Nanobody edits against Cmr5

A helical tryptophan is the most distinctive residue of this site on Cmr5, a bacterial protein associated with type III-B CRISPR systems. Other aromatic, polar and charged side chains surround it.

Target sequence: MTTRTESQQTLDQRRAQHAWQAIEKLDRFSNQQRDEYAREAKKLPVRIMASGLGQALAFICAKASDKKETLSQLHRDLTDWVLNGRGLKGAAPESLLQSVFRGDADFMRRATNEVLAYLQWLNRFAEAKGLGKSND

Starting nanobody: EVQLVESGGGLVQPGRSLTLSCAASGFISDDDLMGWYRQAPGKQRELVAMIPDDLPLTADSVKGRFTISRDNAKNSIYLQMNSLRPEDTALYYCAAWGDSNLSGYDYWGQGTQVTVSS

Backbone model:
Amino acid sequence: MTTRTESQQTLDQRRAQHAWQAIEKLDRFSNQQRDEYAREAKKLPVRIMASGLGQALAFICAKASDKKETLSQLHRDLTDWVLNGRGLKGAAPESLLQSVFRGDADFMRRATNEVLAYLQWLNRFAEAKGLGKSND
Amino acid sequence: EVQLVESGGGLVQPGRSLTLSCAASGFISDDDLMGWYRQAPGKQRELVAMIPDDLPLTADSVKGRFTISRDNAKNSIYLQMNSLRPEDTALYYCAAWGDSNLSGYDYWGQGTQVTVSS
Repeated sequence: MTTRTESQQTLDQRRAQHAWQAIEKLDRFSNQQRDEYAREAKKLPVRIMASGLGQALAFICAKASDKKETLSQLHRDLTDWVLNGRGLKGAAPESLLQSVFRGDADFMRRATNEVLAYLQWLNRFAEAKGLGKSND
Repeated sequence: EVQLVESGGGLVQPGRSLTLSCAASGFISDDDLMGWYRQAPGKQRELVAMIPDDLPLTADSVKGRFTISRDNAKNSIYLQMNSLRPEDTALYYCAAWGDSNLSGYDYWGQGTQVTVSS
């Protein structure tokens, strides 16, 4: 039986572990799809700072509706970290975007901080794997 | 400036083990990211393992077989490679990230060859 628990890791180590797994699971996508995920994840901090978390997530979800399953995956990875990994209690536990729309200012502020911190690790690991450097 | 020197490569039979070492000259703080990459002939270099904040992380392709570790007193990281397969044949590089922004690794070693063959 494994005895390793999240309480034996720092919060930042837990962010890093989750982000690493998210990047590794991209192997099911093509190279171009993985690059797309990484490029949008890299832009996301700037979108958040410019327009807020809700607008940034809405943008990602709107782009995902056609042929961009990787952007749906990006939203799911953020949702899983914030609501399940970090454990913030959102009004819509399966969707970070909906939780942000239904949440109060305190939820918005806490979720924004967690997404930004998570994205630092996610983008660092994507860069370490060479993702997002080429459109082709 | 940091210099990275890998060692421990060689020719081994499938199923055997090797330990790679990477010694850093210069200062690498505990916050610096260090890791191992490999490049097989005709392929792009790929990330094998990293150890941010003493958290060992390995690529799925080698999970359960390779283990990264760090010894801060010796300014070194190690890659324990067990159950080696011919597809692990590659030039293995140590890399270090000097700043925690998104620009990638600042320092690279020259590499140590691992060849898995009967």

All structures and binding effects here are computed rather than measured, and may be mistaken. Residues are numbered sequentially along each chain, without an antibody scheme. Each round edits the working design, the best nanobody so far.

Round 1. The starting nanobody has no reliable placement on the target, so Ala59 in its CDR2 loop has no known partners. What does Ala59Gly do? Result: The variant ranks worse, and alanine stays. It cannot be placed either, so contacts offer no explanation.

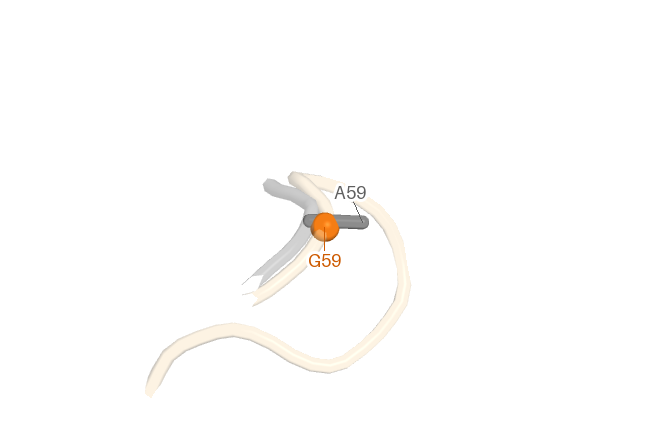
Ala59Gly, with the old side chain gray and the new orange; target residues, blue in close-ups, are too distant to appear here. These views use one predicted model apiece and draw its polar contacts as dashes; the description keeps to bonds found in a majority of the models.

Round 2. Pro52, also in CDR2, likewise has no assignable contacts. How does Pro52Phe fare? Result: It is predicted to bind far better and becomes the working design. The nanobody now has a defined pose, with Phe52 against target Gln13, Ala16 and Trp121. The ring probably fills a nonpolar patch between helices, and removing proline may also free the loop backbone.

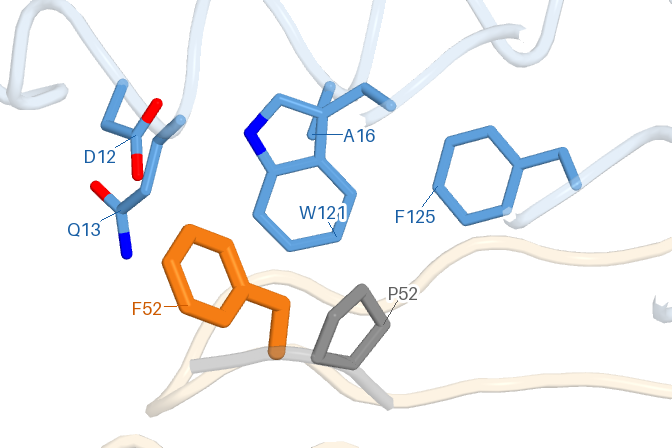
Pro52Phe beside target Gln13, Ala16, Trp121 and Phe125.

Round 3. Asp99Tyr, Asn101Gly and Tyr105Thr change three CDR3 residues that make no lasting target contact. What is their joint effect? Result: The modelled interaction gets stronger, and all three are carried forward. Gly101 grazes target Arg124, while the other two still lack steady partners. That hardly explains the gain, and no single edit can be credited.

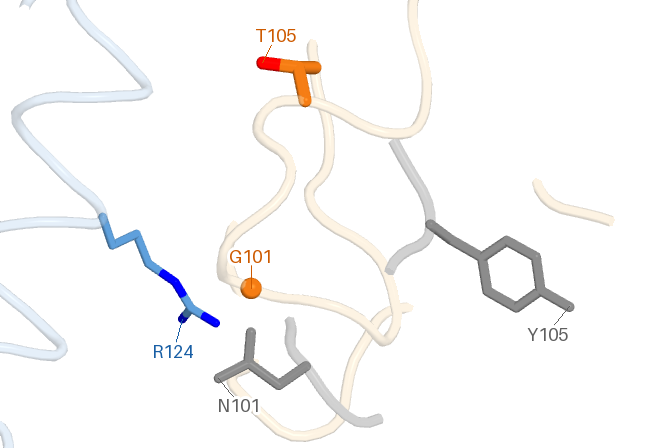
Tyr105Thr and Asn101Gly, with target Arg124.

Round 4. In CDR2, Phe52 rests on target Asp12, Gln13, Ala16 and Trp121, Leu55 meets Gln13 and Gln17, and Ala59 brushes Trp20 and Glu24. What follows from Phe52Arg, Leu55Gln and Ala59Val? Result: The calculation strongly disfavors the set, which is dropped. No dependable pose remains. Making two nonpolar contact residues polar is a plausible cause, though the edits are not separated.

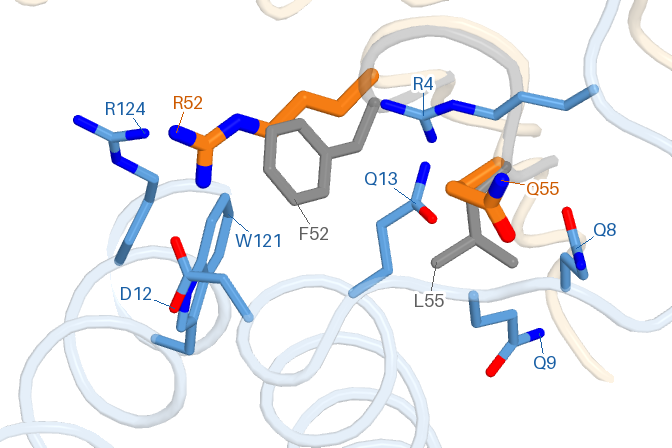
Phe52Arg and Leu55Gln near target Asp12, Gln13, Trp121 and Arg124.

Round 5. Asp54 in CDR2 forms a salt bridge with target Arg4 and a hydrogen bond to Gln13. How does Asp54Thr compare? Result: This edit is expected to hurt, so aspartate remains. Threonine only skims Gln13. Being neutral, it cannot replace the charge pairing with Arg4, which likely accounts for the decline along with the lost hydrogen bond.

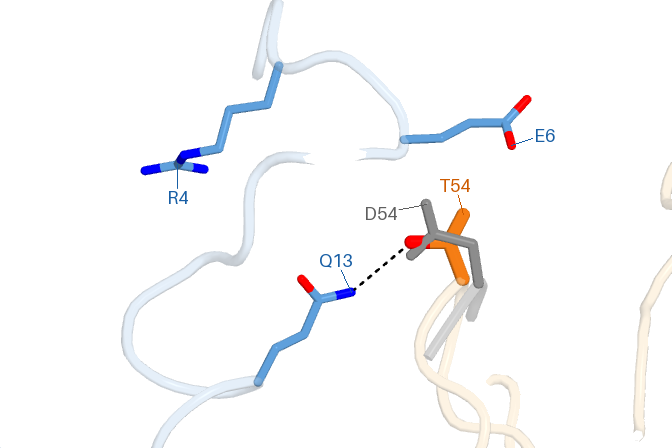
Asp54Thr with target Arg4, Glu6 and Gln13.

Round 6. Leu57 in CDR2 lies against the target's aromatic Trp20 and Phe125. What happens with Leu57Trp? Result: The variant ranks far worse and is set aside. The nanobody can no longer be placed with confidence. Tryptophan is also hydrophobic, so the likely trouble is the size and shape of its rigid double ring.

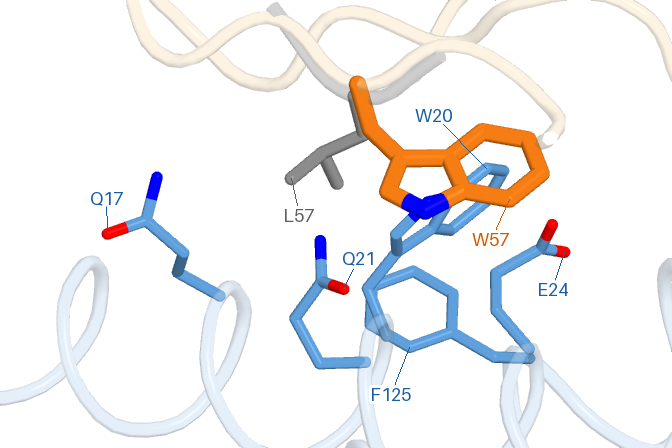
Leu57Trp near target Gln17, Trp20 and Phe125.

Round 7. The binder's Leu55 sits against two polar target residues, Gln13 and Gln17. What does Leu55Lys bring? Result: Predicted binding is far worse, and leucine is kept. No trustworthy pose emerges. Glutamine has methylene groups as well as an amide, and these may suit a compact nonpolar neighbor better than a flexible charged one.

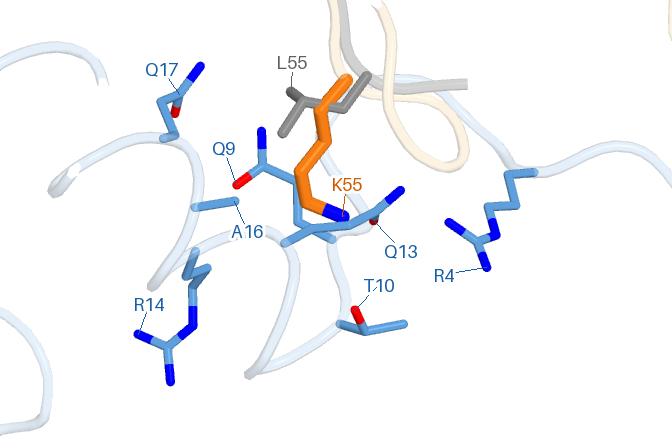
Leu55Lys among target Arg4, Gln13, Arg14 and Gln17.

Round 8. Leu57 still contacts target Trp20 and Phe125. How does the single aromatic ring of Leu57Phe perform? Result: The modelled interaction gets much weaker, leaving the working design unchanged. Phe57 keeps both partners and adds Ala16, while binder Met50 reaches target Ala128 and binder Lys63 pairs with target Glu24. However, Met50 leaves Trp20, and the backbone hydrogen bonds from binder Thr58 to Trp20 and binder Asp60 to Glu24 disappear. The ring seems to fit only by displacing its neighbors.

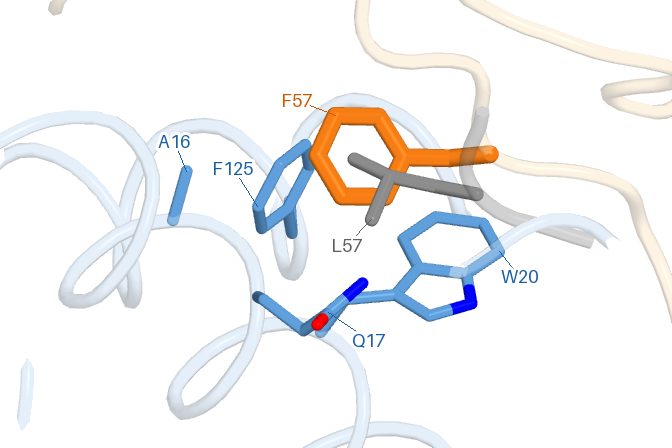
Leu57Phe with target Ala16, Gln17, Trp20 and Phe125.

Round 9. Leu33 in CDR1 leans on target Trp121 and Arg124, Leu57 on Trp20 and Phe125, and Ala59 lightly on Trp20 and Glu24. Where do Leu33Asp, Leu57Met and Ala59Asp leave the design? Result: It ranks far worse, and none is retained. Asp33 forms a salt bridge with Arg124, Met57 contacts target Ala16, Trp20 and Phe125, and Asp59 pairs with target Lys129 but approaches the like-charged Glu24. The pose shifts: binder Phe52 trades Gln13 for Trp20, Arg124 and Phe125, while binder Met50 loses Trp20 and Phe125. The new salt bridges apparently cannot offset the repulsion and disturbed packing.

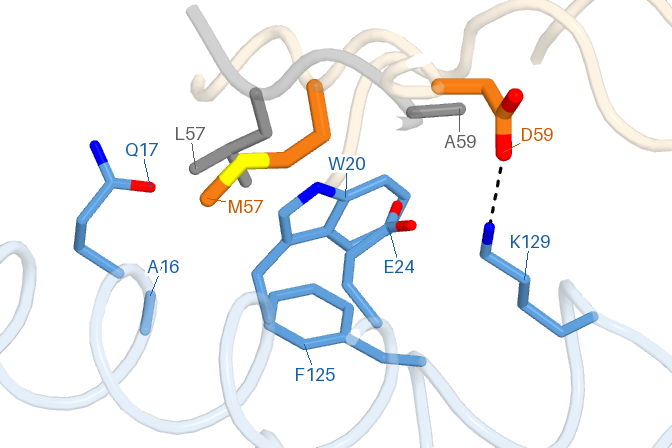
Leu57Met and Ala59Asp with target Trp20, Glu24, Phe125 and Lys129.

Round 10. Gly98 in CDR3 has no steady partner on the target. What comes of Gly98Ile? Result: The edit is favored by the calculation and joins the working design. Ile98 makes no steady contact either, but binder Met50 gains target Ala128, binder Trp97 gains Glu127, and binder Leu33 exchanges Arg124 for Phe125. The effect looks indirect, perhaps because a branched residue restricts a loop that glycine leaves flexible.

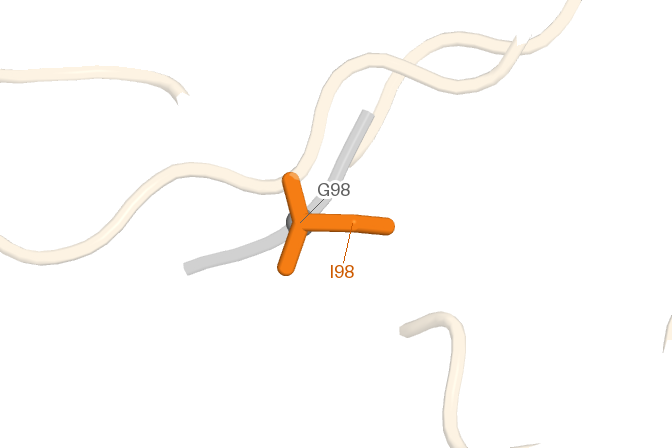
Gly98Ile, with no target residue near enough to draw.

Round 11. Asp31 in CDR1 just reaches target Arg124. What is the effect of Asp31Tyr? Result: The ranking is about the same, and the working design keeps aspartate. Tyrosine makes only glancing contact with target Trp121 and Arg124, suggesting a rim position where neither side chain contributes much.

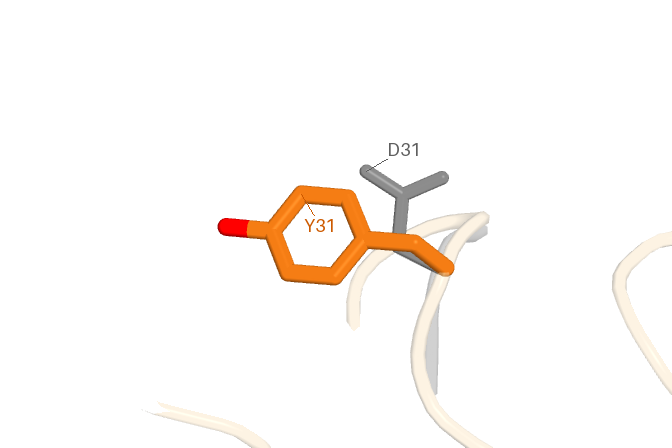
Asp31Tyr, with no target residue within drawing range.

Round 12. Phe52 now contacts target Gln13, Ala16 and Trp121, Leu55 meets Gln13 and Gln17, and Leu57 covers Gln17, Trp20 and Phe125. How do Phe52Thr, Leu55Asn and Leu57Lys fare together? Result: The combination is predicted to bind far worse and is discarded. Its placement is uncertain, probably because CDR2 loses much of its nonpolar surface at once.

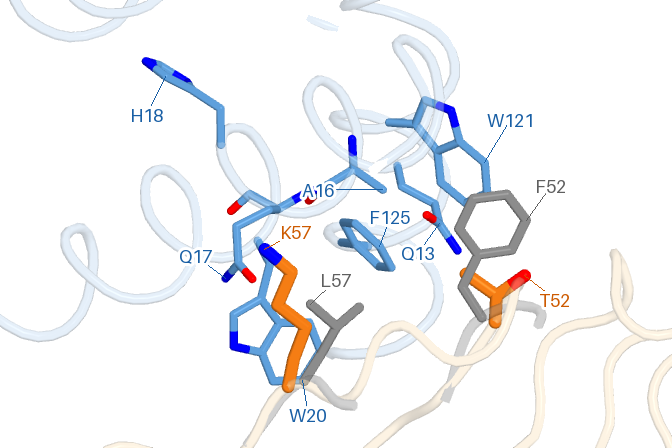
Phe52Thr and Leu57Lys near target Ala16, Trp20, Trp121 and Phe125.

Round 13. Leu55 and Leu57 have those same partners, and Trp97 in CDR3 rests on target Glu127 and Ala128. What do Leu55Ser, Leu57Val and Trp97Val do? Result: Together they are expected to hurt greatly, and are not adopted. The model settles on no convincing pose. All three side chains shrink and may fall short of the target, though their individual shares are unknown.

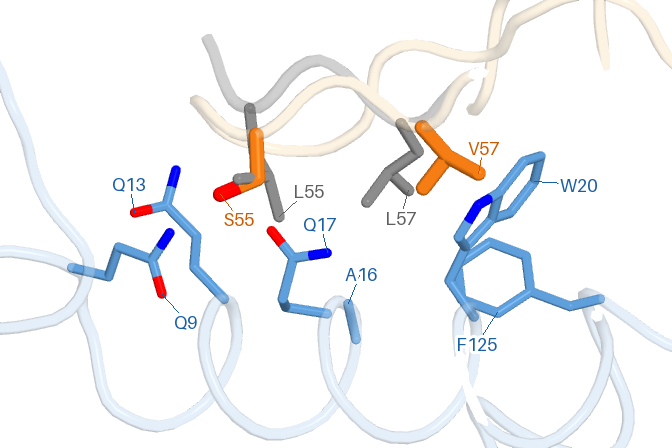
Leu55Ser and Leu57Val near target Gln13, Gln17, Trp20 and Phe125.

Round 14. In CDR2, Met50 nestles against target Trp20, Phe125 and Ala128, Asp54 engages Arg4 and Gln13, and Thr58 has a backbone hydrogen bond to Trp20. What about Met50Ala, Asp54Thr and Thr58Tyr? Result: This variant ranks far worse, so the working design stands. There is no reliable pose to inspect. Asp54Thr is already unfavorable alone, and trimming Met50 may leave a gap over the target's aromatic rings.

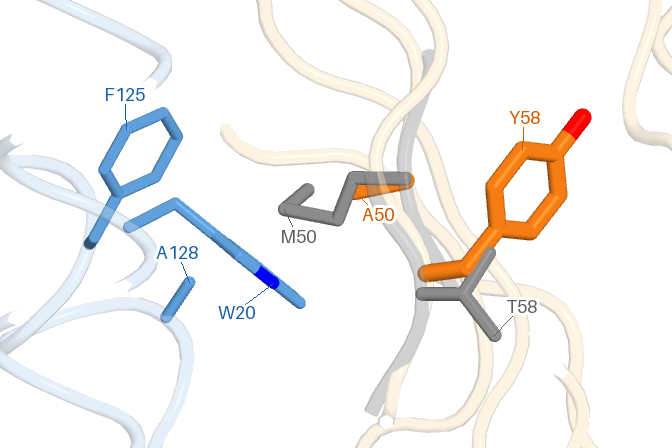
Met50Ala and Thr58Tyr with target Trp20, Phe125 and Ala128.

Round 15. Asp54 and Thr58 hold the bonds just described, and Tyr99 in CDR3 now lies against target Arg124. What happens with Asp54Thr, Thr58Tyr and Tyr99Arg? Result: The modelled interaction gets far weaker, and the edits are dropped. Thr54 hydrogen-bonds to Gln13 but lacks the Arg4 salt bridge, and Tyr58 merely brushes target Trp20 and Glu24. Arg99 pairs with target Asp12, hydrogen-bonds to Gln120 and contacts Trp121. Other polar links form too, but binder Asp60 nears the like-charged target Asp27, and binder Leu33, Leu47 and Leu57 lose Trp121, Ala128 and Gln17, respectively. These losses probably outweigh the added bonds.

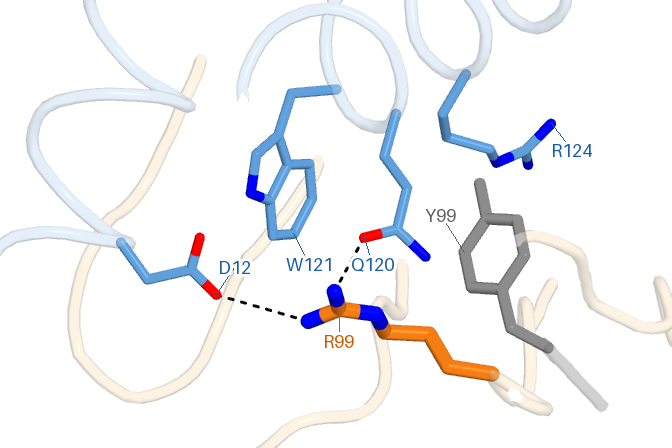
Tyr99Arg with target Asp12, Gln120, Trp121 and Arg124.

Round 16. Leu33 in CDR1 sits against target Trp121 and Phe125. How does Leu33Tyr compare? Result: It is heavily disfavored by the calculation, and leucine stays. The pose becomes unreliable, possibly because tyrosine's longer ring and hydroxyl do not fit beside those aromatic residues.

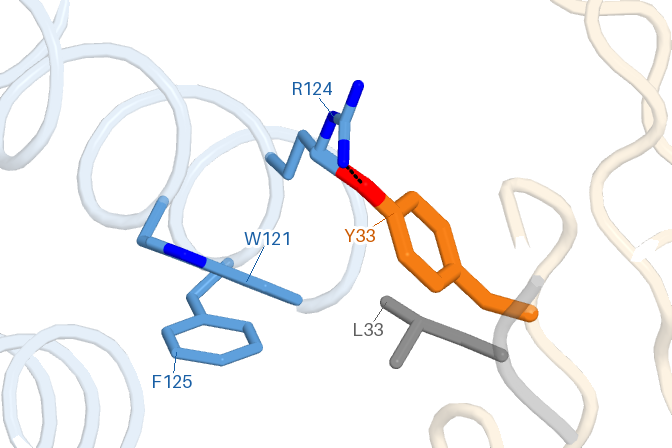
Leu33Tyr near target Trp121, Arg124 and Phe125.

The best design overall is the working design from round 10, carrying Pro52Phe, Gly98Ile, Asp99Tyr, Asn101Gly and Tyr105Thr. It ranks far better than the start and has a confidently predicted interface.

Final sequence: EVQLVESGGGLVQPGRSLTLSCAASGFISDDDLMGWYRQAPGKQRELVAMIFDDLPLTADSVKGRFTISRDNAKNSIYLQMNSLRPEDTALYYCAAWIYSGLSGTDYWGQGTQVTVSS

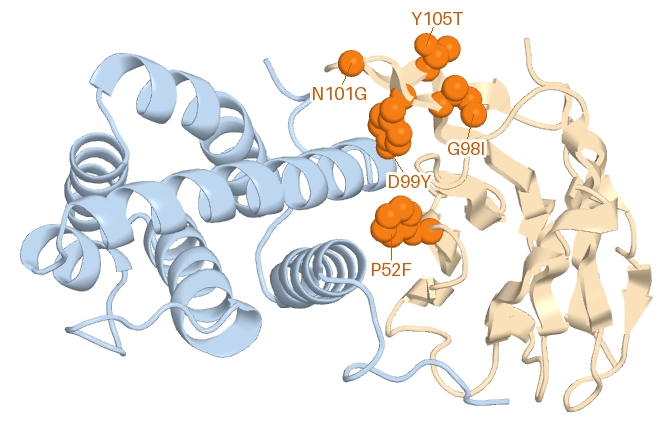
The final complex, with the target pale blue, the binder pale orange and side chains that differ from the start as orange spheres.

The predictions favor a binder that covers the target's Trp20, Trp121 and Phe125 and the nearby glutamines with closely fitted nonpolar side chains. CDR2 carries most of this interface, with an aromatic ring at 52, leucines at 55 and 57, and methionine at 50. Its acidic Asp54 pairs with target Arg4, and backbone hydrogen bonds link binder Thr58 and Asp60 to target Trp20 and Glu24. The binder's Leu33, framework Tyr37 and Leu47, and CDR3 Trp97 and Tyr99 complete the surface, with isoleucine preferred to glycine at 98.

The calculations argue against aromatic rings at binder position 57, tyrosine at 33, lysine at 55 and loss of the acid at 54. They also disfavor shrinking several nonpolar contact residues together, making them polar, or gaining salt bridges at the expense of existing packing.